Substitutions in a minibinder directed at an actinomycete carrier domain

A surface that mixes hydrocarbon with charge poses two problems for a binder: nonpolar side chains must be covered closely, and charged groups drawn away from water need new partners. The site studied here, on a carrier domain-containing protein from Actinomycetes, was such a surface, largely helical and bearing aliphatic, acidic and basic residues.

Target sequence: MITVVSDEVVRTTTLDIIVDELELDIEPADVDVDADLIDVYGADSLGLIQVLARVNKQLSIRVPREQVVDLRTVTLLVQRIIEIRDGKGADQ

Starting minibinder, 65 residues: SAEPSEYHRELVVRFAEPEARRQAEQQGQGGPPSPEALERVIERLWRLLRERILRAALRRARAAQ

The predicted pose of the binder on its target:
Amino acid sequence: MITVVSDEVVRTTTLDIIVDELELDIEPADVDVDADLIDVYGADSLGLIQVLARVNKQLSIRVPREQVVDLRTVTLLVQRIIEIRDGKGADQ
Amino acid sequence: SAEPSEYHRELVVRFAEPEARRQAEQQGQGGPPSPEALERVIERLWRLLRERILRAALRRARAAQ
Repeated sequence: MITVVSDEVVRTTTLDIIVDELELDIEPADVDVDADLIDVYGADSLGLIQVLARVNKQLSIRVPREQVVDLRTVTLLVQRIIEIRDGKGADQ
Repeated sequence: SAEPSEYHRELVVRFAEPEARRQAEQQGQGGPPSPEALERVIERLWRLLRERILRAALRRARAAQ
């Protein structure tokens, strides 16, 4: 497949991965996308590593390791993934 | 037989540095962690990551039944 993933596919895929990896007992649509994944949803280092690795595997989008510390909400993570898809900040 | 990727390795190293620093500070050691202390944290995170990947795969397989 050579099709560029849409913004909505990025969002839904990332939410599904987060709910699964953090074992959240809520629907993806009920996630507060602006809440801190560590402080509110209890993400640990291994969970965050797996979220990023599964995003990379499923979407072919690699968030540079230098940028991962600041991506503590779904909104920030999805925005960065879209920026990388579009060639903005991909080499950071 | 699942094998973590090169990207997994990069991420483990990125998360291991602050953890090794916290452990050194708790032991009264100032400055950056020694290479040996960092390597021990990297190896532990790597082992725990493999276990997590397996557990999640089994969890997903069971849920599909």

All structures and all effects on binding were computed, and none was measured. The starting binder met the target through two helices, the first presenting Y7, H8, E10, L11, R14 and F15, and the second L49, R52, I53, R59 and R60. Each mutant was made from, and compared with, the best design at that point, called the incumbent. All substitutions were in the binder, and target residues are identified as such.

The first mutant, F15L+L49A, altered both helices. F15 had rested against target S45, L48, I49 and V68, and L49 against target L46, I49 and Q50. It scored far below the starting design. L15 touched target S45, L46 and I49 but not L48 or V68, while A49 reached only target L46. The smaller side chains probably covered the nonpolar surface less fully, although their separate costs were unresolved.

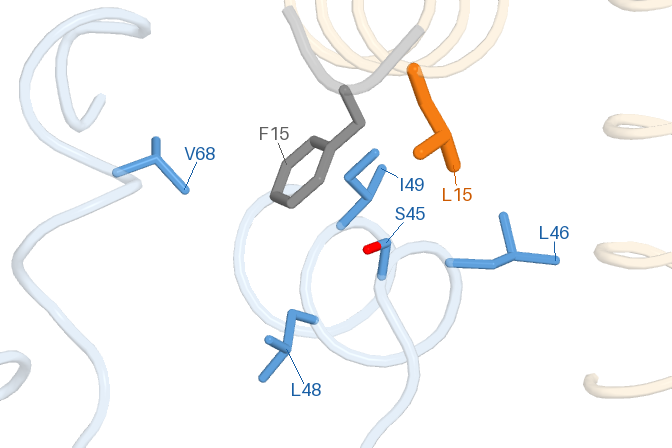
F15L, with the old side chain in gray, the new one in orange, and target S45, L46, L48, I49 and V68 in blue. Dashes in these pictures mark polar contacts in a single prediction; the text goes by what most predictions agree on, which may be fewer bonds.

F15Y+A56S added a hydroxyl to the same phenylalanine ring and another to A56, a second-helix residue with no consistent target contact. The predicted effect was positive, and this mutant became the incumbent. Y15 kept the ring's earlier partners and added target V69, while S56 formed a hydrogen bond to target E21. Either the wider aromatic coverage or the new polar link could have been responsible.

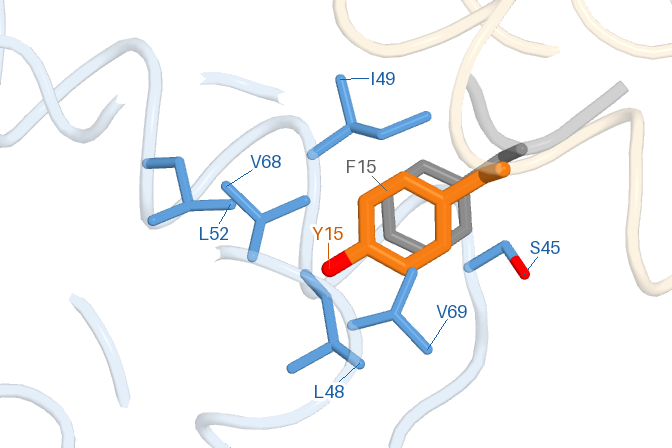
F15Y beside target S45, L48, I49, L52, V68 and V69.

L11G removed a first-helix side chain that had nestled among target I49, L52 and V68. This was predicted to be strongly deleterious, and the mutant could not be placed reliably on the target. Glycine presumably left a gap in the hydrophobic contact and may also have loosened the helix.

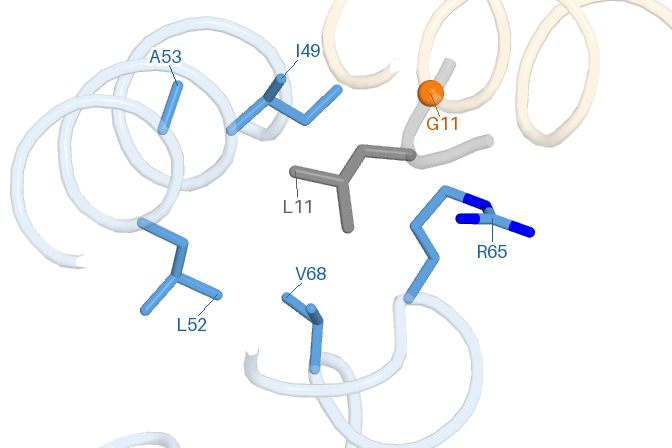
L11G with target I49, L52, A53, R65 and V68.

In L45K+I53V, both substitutions lay on the second helix, where L45 had only grazed target L46 and I53 had grazed target Q50. The pair was expected to help and was carried forward. K45 made a hydrogen bond to target S45, and V53 remained peripheral. Elsewhere, binder R59 gained a salt bridge to target E21 as binder R60 lost one to target D20. A long polar side chain may have suited this edge better than leucine, but its contribution was not isolated.

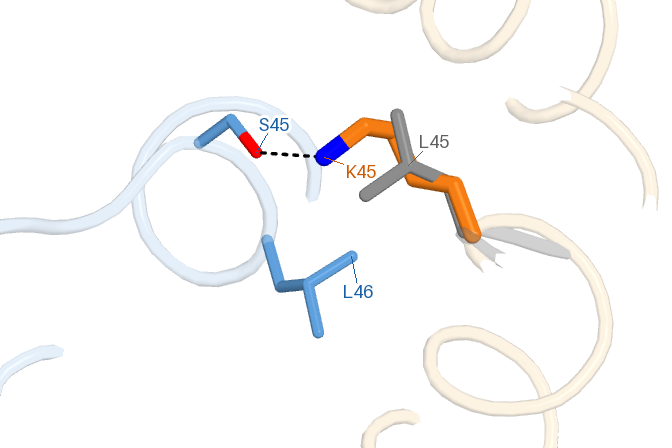
L45K near target S45 and L46.

V12A+V53I shortened V12, which had brushed target I49 from the first helix, and restored isoleucine in place of V53, which had brushed target Q50. The mutant scored below the incumbent. A12 stayed marginal, I53 made fuller contact with target Q50, and the two arginine salt-bridge changes just described were reversed. Closer contact at position 53 thus did not ensure a better prediction, and the cause of the decline was unclear.

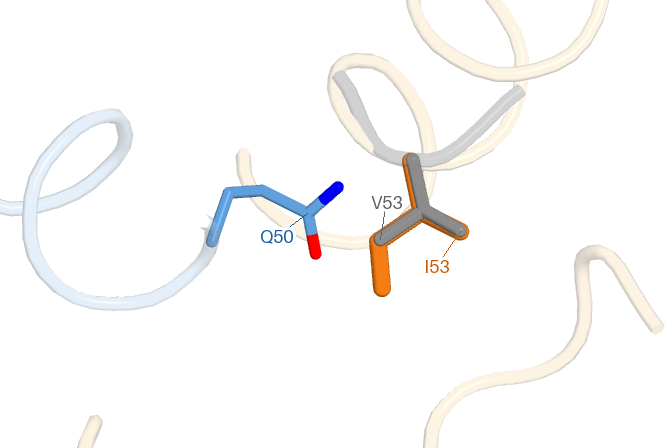
V53I next to target Q50.

L49A+R60I replaced two second-helix residues. L49 had covered target L46 and I49, and R60 had paired with target E21 while lying against the similarly charged target R54. The predicted effect was large and negative, with no dependable model of the complex. As L49A had also appeared in the first mutant, lost hydrophobic coverage was a plausible cause, though it was never tested alone.

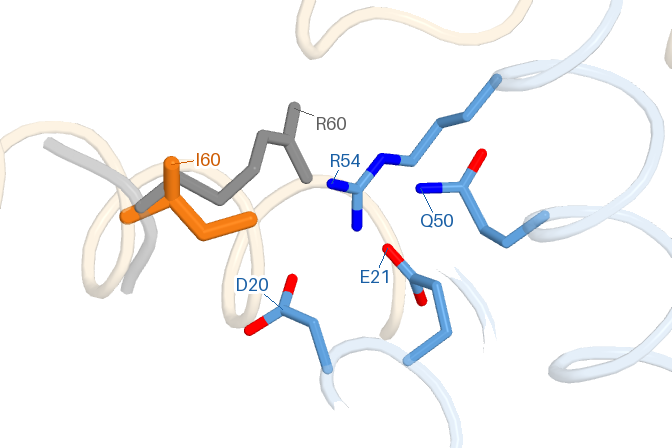
R60I superimposed on the earlier design's pose, with target D20, E21, Q50 and R54.

R52M exchanged a second-helix arginine that had formed salt bridges with target E21 and D44, donated a hydrogen bond to the backbone of target E21, and leaned on target L46. The substitution was expected to hurt severely. No trustworthy bound arrangement emerged. Methionine can mimic the hydrocarbon stem of arginine but not its charged tip, which suggested that the polar interactions mattered most here.

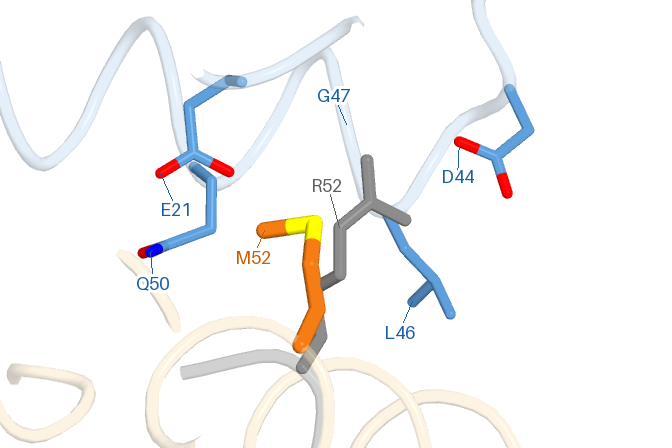
R52M superimposed on the earlier design's pose, with target E21, D44, L46, G47 and Q50.

L48V+R59G also fell on the second helix. Binder L48 had scarcely reached target L46, whereas R59 had formed salt bridges with target D20, E21 and E23 and a hydrogen bond to the backbone of target D20. This mutant scored far below the incumbent. V48 settled against target L46, but G59 had no lasting partner. Disengagement from the acidic cluster was the likelier explanation, perhaps compounded by the flexibility of glycine.

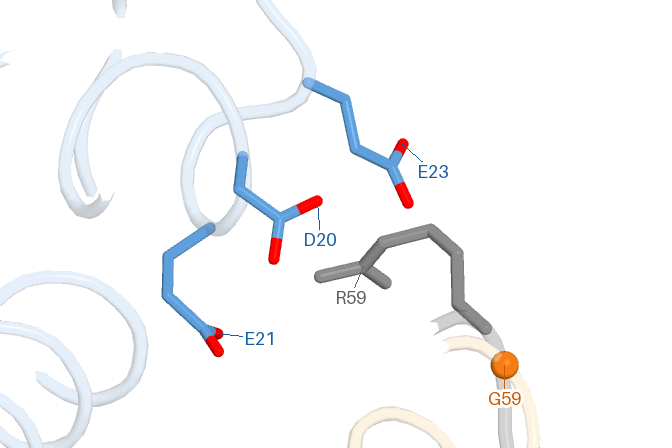
R59G facing target D20, E21 and E23.

R9L+L49V changed R9, a first-helix residue without a regular target partner, and shortened the leucine lying over target L46 and I49. The combination was predicted to be neutral, and the incumbent was retained. L9 stayed out of the interface, V49 held on to target I49, and binder L48 took up contact with target L46. With this help from its neighbor, valine apparently supplied enough nonpolar bulk where alanine may not have.

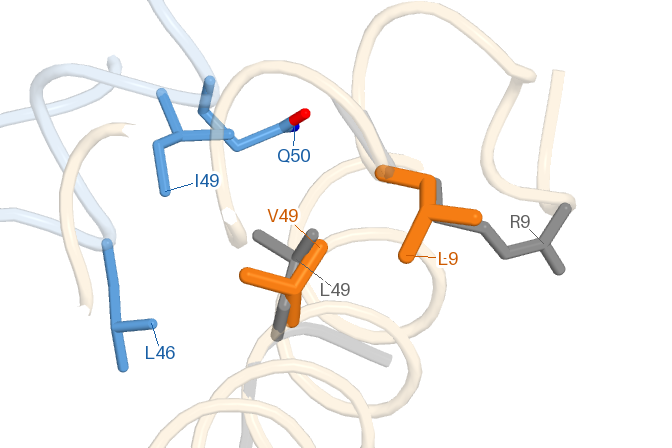
L49V and R9L, shown with target L46, I49 and Q50.

E10G+L11F altered adjacent first-helix residues. E10 had formed a salt bridge with target R62, and L11 had sat among target I49, L52, R65 and V68. Together they were predicted to be very harmful. F11 kept those neighbors and added target P64, but G10 lost the salt bridge, and binder R52 and R59 lost theirs to target E21. An oversized ring may have shifted the binder, or glycine may have weakened the helix.

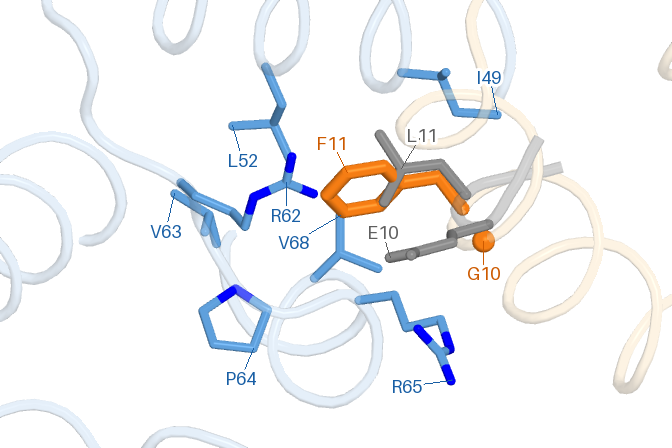
L11F and E10G among target I49, L52, R62, V63, P64, R65 and V68.

V12I+R59F enlarged the valine that had skimmed target I49 and put an aromatic ring in place of the arginine engaging target D20, E21 and E23. The predicted effect was strongly negative. Although I12 packed against target I49, F59 found no stable contact, and binder S56 and R60 both lost their links to target E21. An uncharged ring probably could not stand in for arginine among these carboxylates.

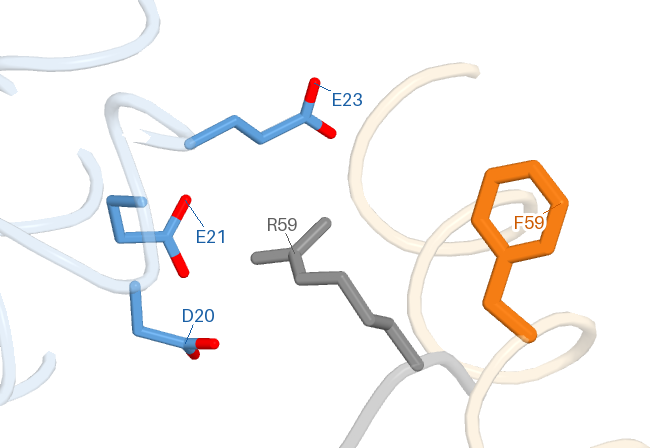
R59F with target D20, E21 and E23.

E10F+R60Y placed an aromatic residue on each helix, replacing E10, paired with target R62, and R60, paired with target E21 and adjacent to target R54. The mutant scored below the incumbent. F10 lay against target R65, and Y60 made only glancing contact with target R54. Modest new packing seemed insufficient to repay the lost polar interactions, which included the bridge from binder R59 to target E23.

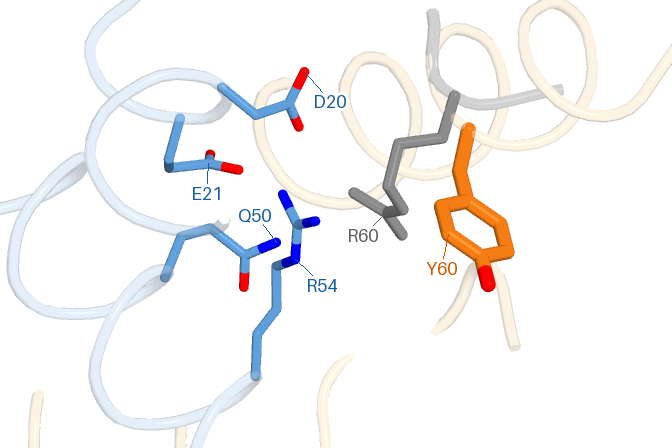
R60Y near target D20, E21, Q50 and R54.

Q27A+S56A truncated Q27, which had made no persistent target contact from the first helix, and removed the serine hydroxyl bonded to target E21. The pair was predicted to be deleterious. Neither alanine engaged the target, and the salt bridges from binder R52 to target D44 and from binder R59 to target E21 disappeared. This pointed to a useful role for S56, although an indirect effect of Q27A was not excluded.

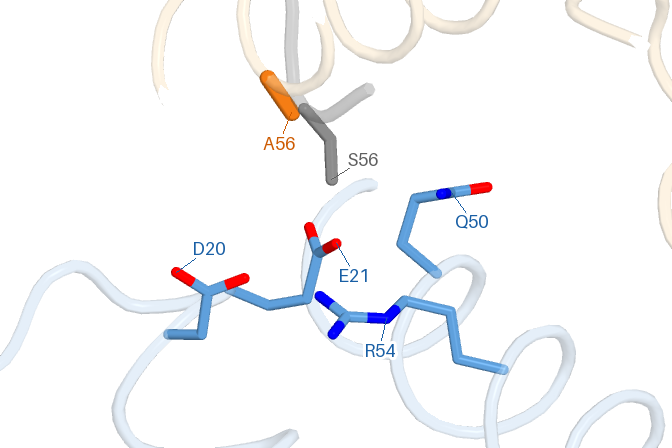
S56A beside target D20, E21, Q50 and R54.

V53I+R59D lengthened the valine at the fringe of target Q50 and reversed the charge that had faced target D20, E21 and E23. These substitutions were expected to hurt. I53 remained peripheral, D59 made no sustained contact, and binder S56 and R60 let go of target E21. Repulsion between carboxylates was a reasonable explanation, but the contacts did not reveal why the penalty was smaller than in the mutants carrying G59 or F59.

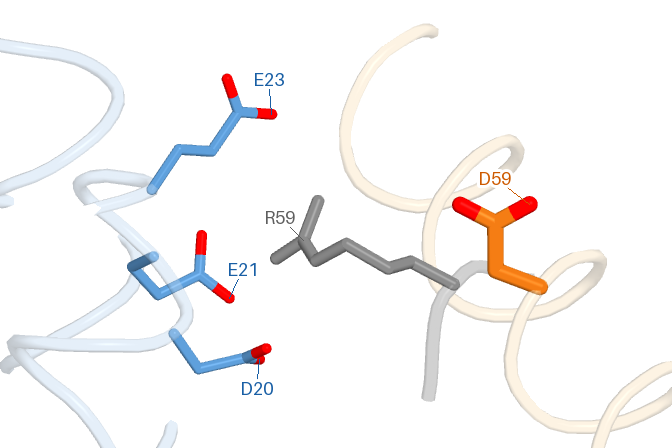
R59D opposite target D20, E21 and E23.

S1A+Y7V changed the terminal loop residue S1, which had lightly touched target K57, and Y7 on the first helix. The tyrosine had spread across target L52, A53, N56 and R62 and hydrogen-bonded to the backbone of target V63. The mutant scored far below the incumbent. V7 retained target A53, N56 and R62 but lost target L52 and the hydrogen bond, and A1 had no regular partner. The missing reach and hydroxyl of tyrosine were the more probable cause.

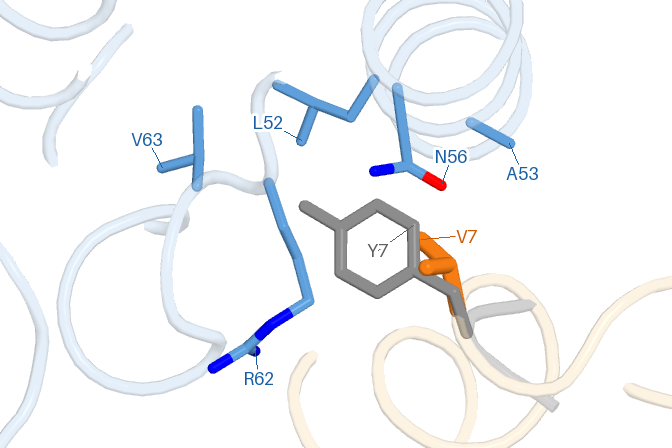
Y7V with target L52, A53, N56, R62 and V63.

P18V replaced a first-helix proline that had not consistently touched the target. The substitution was predicted to be beneficial and was kept. V18 packed against target V69, while binder R60 lost its salt bridge to target E21. Valine probably extended the hydrophobic contact beside binder Y15, and removing proline may also have eased the local helix geometry.

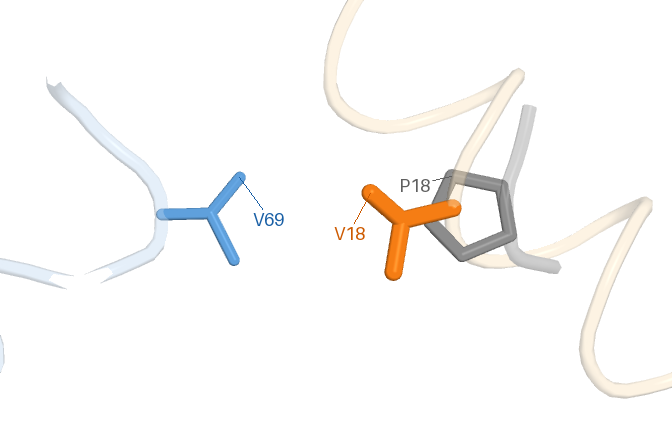
P18V next to target V69.

The best design overall was this mutant, which carried F15Y+P18V+L45K+I53V+A56S and scored far above the starting design, with a confidently modelled interface.

Final sequence: SAEPSEYHRELVVRYAEVEARRQAEQQGQGGPPSPEALERVIERKWRLLRERVLRSALRRARAAQ

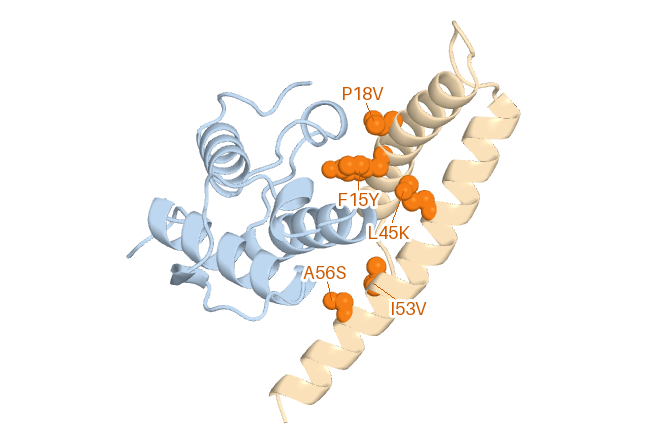
The whole final complex, with the target in pale blue, the binder in pale orange, and side chains that differ from the start as orange spheres.

Taken together, the predictions favored a binder that covered the target's nonpolar surface with well-sized side chains. On the first helix, this meant tyrosine at position 7 to pack and reach the backbone of target V63, leucine at 11 against target I49, L52 and V68, an aromatic ring at 15, and valine at 18 against target V69. On the second, position 49 accepted leucine or valine.

For the target's acidic residues, the predictions favored arginine at binder position 52, facing target E21 and D44, and at 59, facing target D20 and E21. The hydrogen-bond donors S56 and K45, along with V53, belonged to the favored binder, though none was tested singly. The substitutions to avoid were glycine at 11 and methionine at 52 and, on the less direct evidence of double mutants, loss of arginine at 59, loss of charge at 10 or 60, phenylalanine at 11, alanine at 49, and smaller aliphatic residues in place of the rings at 7 and 15.